Mutating a minibinder against Prasinovirus adenosylmethionine decarboxylase

The target is adenosylmethionine decarboxylase from an unclassified Prasinovirus.

Target sequence, possibly one domain of the protein: MKHLIGLLEDCEIKTIQELDERMTRVAKFCEFTVVSQAFHQFEPFGATGVLVLAESHFSAHTYPEHRKVYLDVFCCSADFDPKKCAKIIEIIFGGKLEWQVVIR

Starting minibinder sequence: SNAGPMLNYARVITAERVDALLTLVKVVMKKAKKSKKLMKKLKKIRKRLRKIKKNVKNKKLVRQDLREVAIELHKVMDQV

The predicted pose of the binder on its target:
């Protein structure tokens, strides 16, 4: 199983709405099947989001005060392509993604 | 001037961005393949991205053109 772990630099996401929009678009173009979701808004800004996928999860935690987003995608699908997913994440979220894959 | 190292770093980031956009164009084309209108737009976007990639290699300024092409790609993505 492949676990994509990433840090977006130069990415400012303050609200649940901004995060939800980006995570949902990533799920669409990575062809993830989203079965449920949870978001939490931090004050004065910052958000955490989790998309529960049919076979795993996609989570993100934003620190807009540092212009950073920490994220991970754990997907059990045999056709999951982490490199392609990372490129999609980087374009949709903006900024520069530093990422690695952990095999589990 | 001492802008050389910063311009080289910016060119590397720009080249990686163009390659990521080209990858995304392929993904979007698969979703849009039954729409002749969207495919025509995507082929234009791909052509512009390939030209931008060449211009980056030739040390030409591409930032505004890249921004405009990325905006057009995002608009197509909202339609598929």

All structures and binding effects described here are computed predictions, and none has been measured in an experiment.

The first variant, D78Q, scores far below the starting design. Binder Asp78, in helix 4, forms a salt bridge with target Arg25, and with glutamine there the binder cannot be placed reliably on the target. Glutamine can still form hydrogen bonds, but it is neutral and longer, so either the lost charge or the added reach may be responsible. The starting design remains the running best.

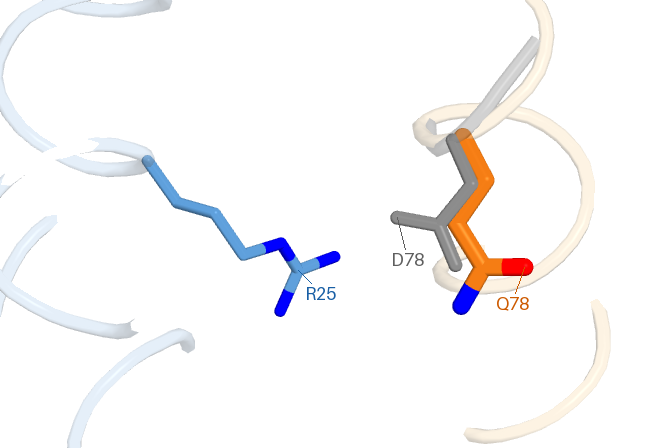
D78Q laid onto the earlier design's pose beside target Arg25, with the old side chain in gray, the new one in orange and target residues in blue. These views use one predicted model apiece and draw its polar contacts as dashes; some don't hold up in repeat predictions, and the text doesn't count them.

L24Y brings a large predicted loss. Binder Leu24, in helix 2, rests against Ile91 on a target helix, whereas the tyrosine variant has no dependable binding arrangement. A rigid ring with a polar tip is plausibly too bulky for this aliphatic contact.

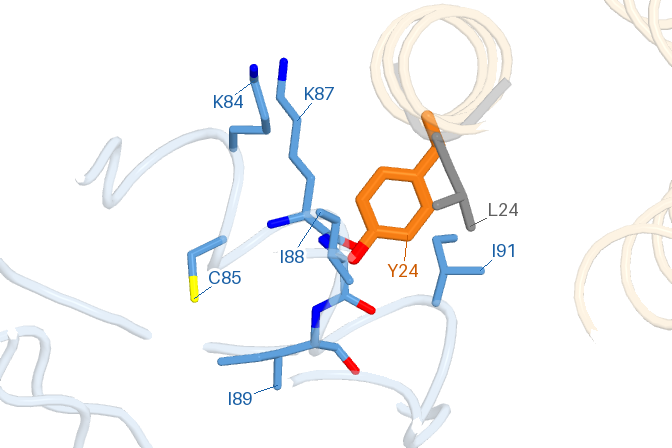
L24Y laid onto the earlier pose, with target residues including Lys84, Lys87, Ile88 and Ile91.

L24I also falls far below the running best. Isoleucine has the same size and nonpolar character as the leucine that touches target Ile91, yet the modelled complex becomes uncertain. Moving the branch closer to the backbone changes the side chain's shape, which suggests that hydrophobicity alone is not enough here.

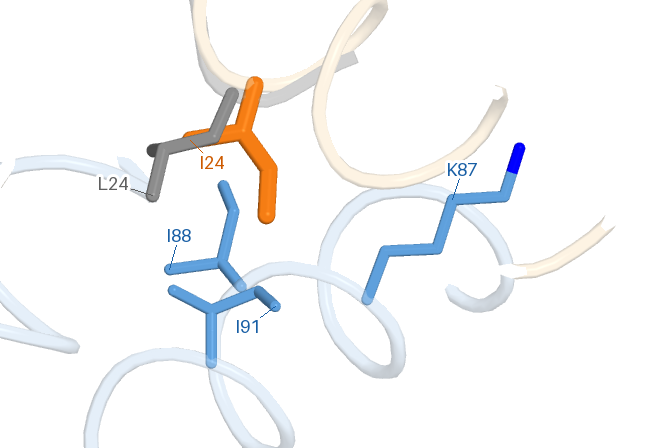
L24I overlaid on the earlier pose near target Lys87, Ile88 and Ile91.

With L24S, the predicted loss is again large. No trustworthy placement emerges once serine replaces the leucine. A small polar side chain probably leaves target Ile91 poorly covered, giving up the benefit of burying nonpolar surface. The binder keeps Leu24.

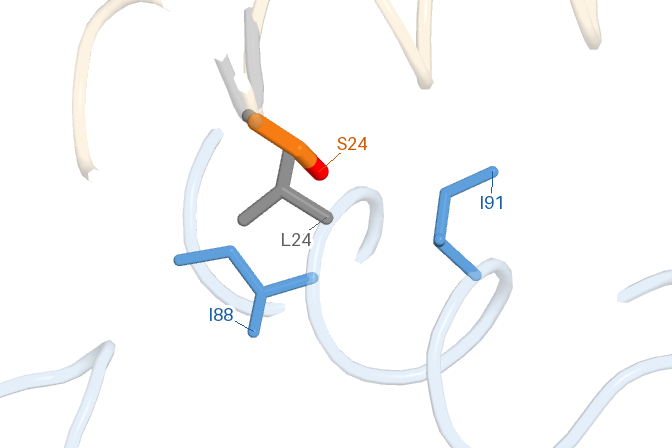
L24S on the earlier pose, next to target Ile88 and Ile91.

D78Y scores far below the running best. The mutation removes the carboxylate that pairs with target Arg25, and the binder's position is left unresolved. An aromatic ring can stack against arginine in some settings, but here it does not appear to substitute for the salt bridge.

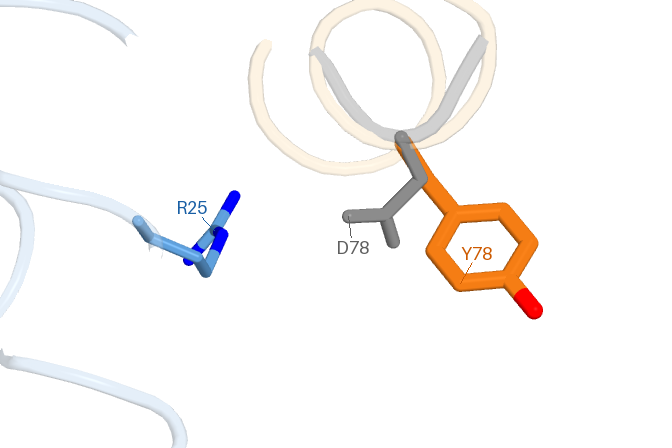
D78Y superimposed on the earlier pose, with target Arg25.

M77S gives a large predicted loss. Binder Met77, in helix 4, lies against target Phe29 and Ile92, while the serine variant yields no credible complex. Serine is probably too short and too polar to span these hydrophobic residues.

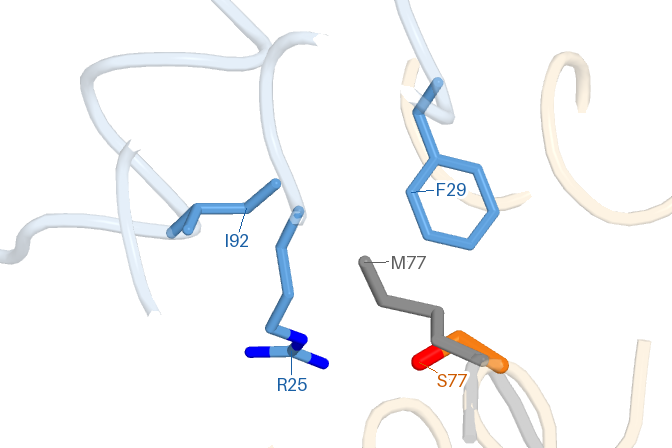
M77S laid onto the earlier pose among target Arg25, Phe29 and Ile92.

M77L likewise lands far below the running best. Leucine preserves the nonpolar character facing target Phe29 and Ile92, but the docking is still unreliable. Taken with the serine result, this suggests that the site depends on the reach and flexibility of methionine's unbranched chain. The starting design is still the running best.

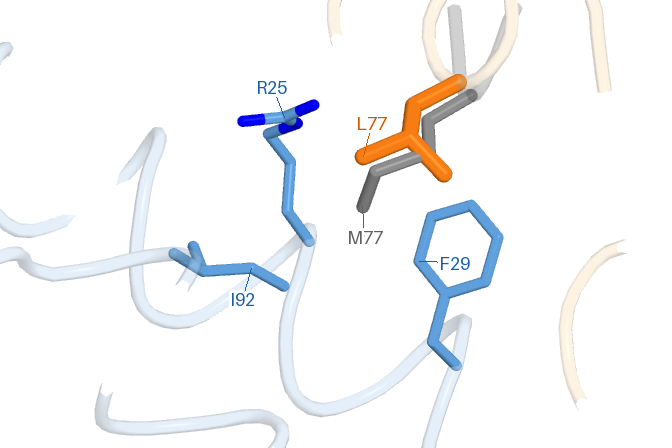
M77L on the earlier pose, with target Arg25, Phe29 and Ile92.

L24V/L61K produces a predicted gain and becomes the running best. Where binder Leu24 touches target Ile91, Val24 touches both Ile88 and Ile91. Binder position 61, in helix 4, makes no consistent target contact as either leucine or lysine. Elsewhere, binder Tyr9 now meets target Glu90 and Ile91, and binder Arg11 forms a salt bridge with target Asp10, while binder Ala20 and His74 lose contact with target Ile91. The compact valine may let the helices settle differently, but the mutations arrive together and neither can be credited alone. Both are carried forward.

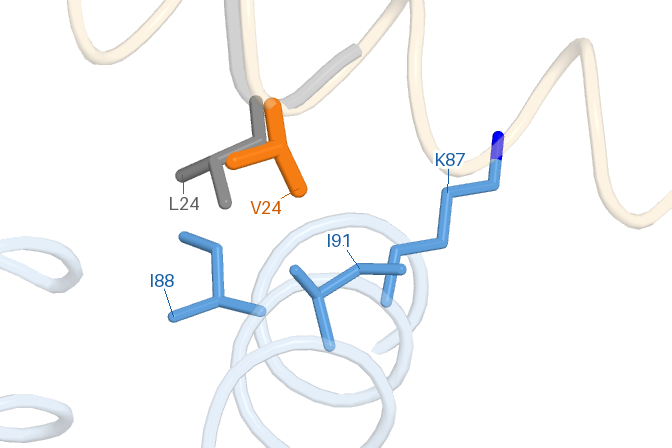
L24V with target Lys87, Ile88 and Ile91.

A20Y scores far below the new running best. Binder Ala20, in helix 2, sits against target Lys87, and with tyrosine the prediction no longer settles on a bound position. The likely cause is crowding, since a space that suits a methyl group may have no room for a ring.

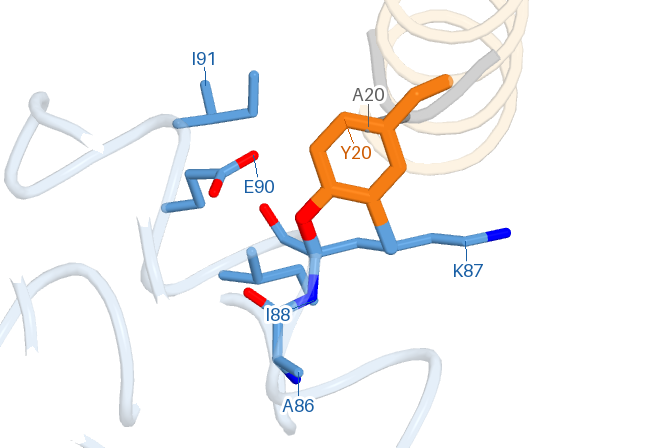
A20Y with target residues including Lys87, Glu90 and Ile91.

A20S scores above the running best and is kept. Binder Ser20 lies against target Lys87 just as alanine does, and binder His74 regains its contact with target Ile91. Serine is small enough to fit the crowding explanation, and its hydroxyl may suit the neighborhood of a charged lysine. No hydrogen bond from it is seen, however, so the local contacts do not explain the gain.

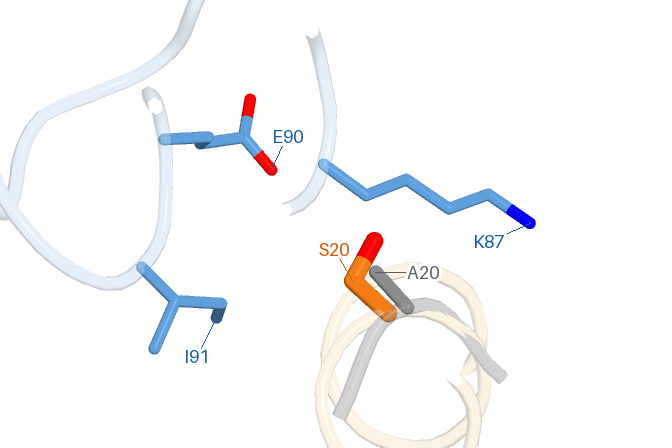
A20S beside target Lys87, Glu90 and Ile91.

For D78E, the result is a large predicted loss. In the running best, binder Asp78 pairs with target Arg25 while lying near the similarly charged target Glu21. Glutamate retains the negative charge, yet the complex becomes uncertain. Its extra methylene may misalign the salt bridge or bring the charge closer to target Glu21. Together with the glutamine and tyrosine variants, this suggests that aspartate's short length matters and charge alone is insufficient.

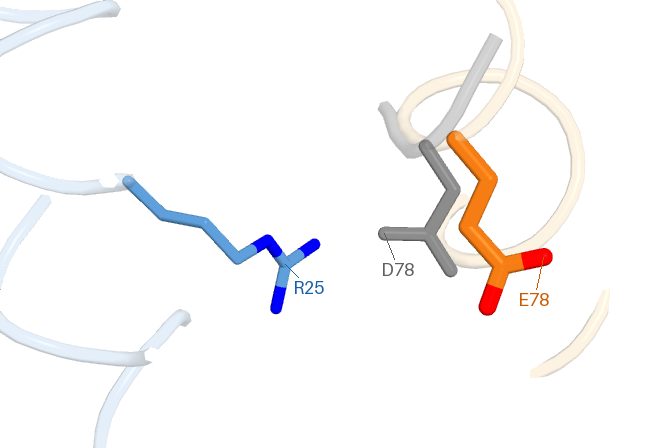
D78E overlaid on the earlier pose beside target Arg25.

H74N delivers a large predicted gain and joins the running best. Binder His74, in helix 4, hydrogen bonds to target Arg25 and to the backbone of target Ile91, and also leans against that isoleucine. Asn74 gives up the Ile91 contacts and engages target Arg25 through both side-chain and backbone hydrogen bonding. The binder's N-terminal region also gains contacts, with Ser1 against target Arg25, Pro5 against target Arg22 and Met6 against target Ile91. The smaller amide may suit the arginine better and let helix 1 lie closer, so part of the benefit could arise away from the mutation.

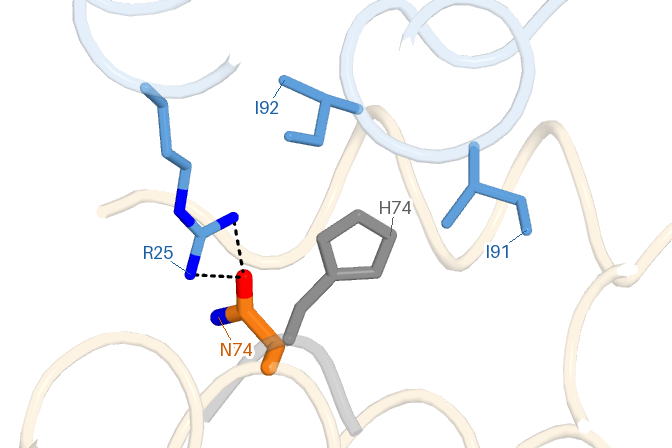
H74N with target Arg25, Ile91 and Ile92.

S1Y/V24E drops far below the running best. Binder Ser1 hydrogen bonds to target Glu21 and touches target Arg25, and binder Val24 sits against target Ile88 and Ile91. The variant cannot be positioned with any certainty. Burying a carboxylate against isoleucines is expected to be costly, although a bulky tyrosine at the N-terminus could also interfere, and the effects cannot be separated.

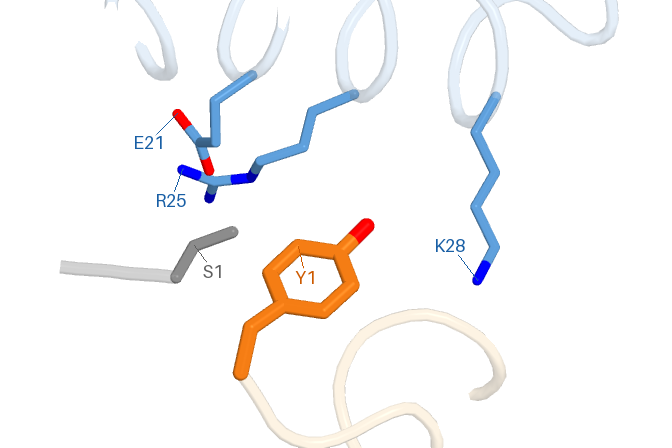
S1Y near target Glu21, Arg25 and Lys28.

K31Y results in a large predicted loss. Binder Lys31, in helix 2, lies along target Lys28 and Phe29 and hydrogen bonds to the backbone of that lysine. The tyrosine variant gives no reliable interface to compare. Lysine offers a flexible nonpolar stem with a charged hydrogen bond donor at its tip, a combination that a stiff, neutral ring may reproduce poorly.

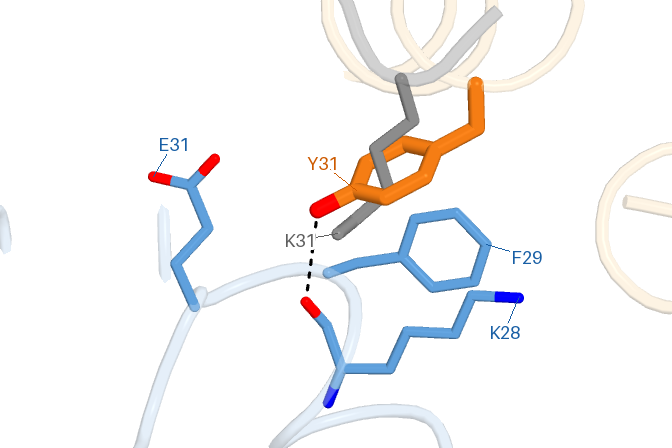
K31Y with target Lys28, Phe29 and Glu31.

P5E/Y9N scores far below the running best. In binder helix 1, Pro5 touches target Arg22, and Tyr9 covers target Glu90, Ile91 and Gly94. Neither replacement keeps a steady contact, and the binder shifts. Its Ser1 leaves target Glu21 and Arg25, and its Met6 leaves target Ile91. New contacts from binder Val24 to target Lys87 and from binder Asn74 to target Ile91 evidently do not compensate. The N-terminal region appears to be a substantial part of the interface, though each mutation's share of the loss is unknown.

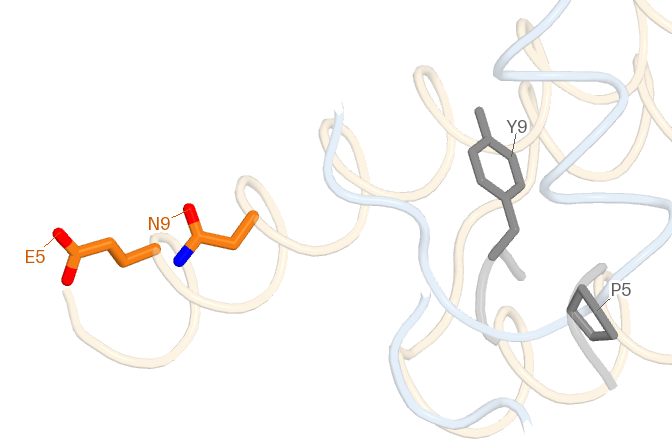
P5E/Y9N with the old binder laid onto the new pose and no target residue near enough to be drawn.

K31Y/D78N incurs a large predicted loss. Here binder Tyr31 keeps the lysine's contacts with target Lys28 and Phe29, including the backbone hydrogen bond, while binder Asn78 makes a hydrogen bond to target Arg25 in place of the salt bridge. The binder moves, bringing its Thr23, Val24 and Asn74 against target Lys84, Lys87 and Ile91, respectively, and detaching its Ser1 and Pro5. A weaker hold on target Arg25 may contribute, but K31Y alone already scores far lower, so the loss cannot be assigned to D78N.

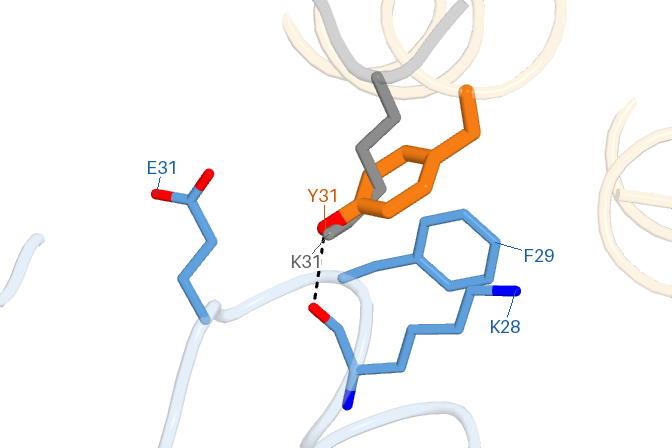
K31Y from the K31Y/D78N variant, beside target Lys28, Phe29 and Glu31.

V24L scores about level with the running best, which keeps its valine. The restored binder Leu24 touches target Ile91 but not Ile88. Binder Asn8 also loses a hydrogen bond to target Asp10, binder Tyr9 its contact with target Gly94, and binder Glu16 its salt bridge with target Lys96. These contacts seem dispensable in this setting. Leucine and valine serve about equally here, which is further reason not to credit the earlier L24V/L61K gain to valine alone.

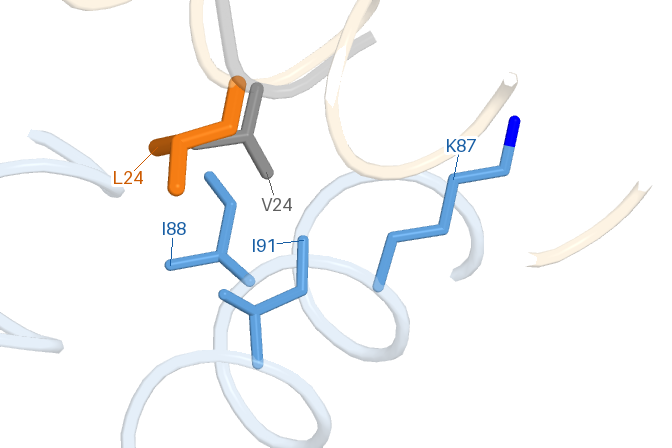
V24L with target Lys87, Ile88 and Ile91.

The best design overall carries A20S/L24V/L61K/H74N. It scores far above the starting design, and its interface is predicted with confidence.

Final sequence: SNAGPMLNYARVITAERVDSLLTVVKVVMKKAKKSKKLMKKLKKIRKRLRKIKKNVKNKKKVRQDLREVAIELNKVMDQV

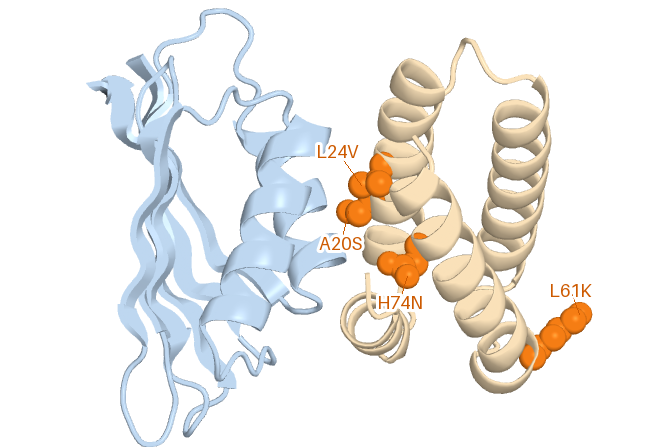
The whole final complex, with the target in pale blue, the binder in pale orange and the side chains that differ from the start as orange spheres.

The predictions favor a binder that covers the target's hydrophobic patch of Phe29, Ile88, Ile91 and Ile92 with closely fitted side chains. Binder position 77 is best as methionine, with neither leucine nor serine an adequate substitute. Binder position 24 accepts valine or leucine, while tyrosine, serine and even isoleucine score far lower in the starting design, and glutamate does so when paired with S1Y. Binder Leu21, Val27, Val28 and Val80 complete this nonpolar face, although they are not varied.

Around target Arg25, the predictions favor short polar side chains on the binder: asparagine at 74, which brings the largest predicted gain, and aspartate at 78 in preference to glutamate, glutamine or tyrosine. They also favor a small residue at binder position 20 facing target Lys87, with serine ahead of alanine, and lysine at binder position 31 along target Lys28 and Phe29. The binder's helix 1 is best kept against the target through Pro5, Met6 and Tyr9, while its Lys61 has no established role. The changes to avoid, according to these predictions, are tyrosine at binder positions 20, 24, 31 or 78, replacement of Pro5 and Tyr9 together by polar residues, and seemingly conservative swaps that alter reach or branching at 77 and 78.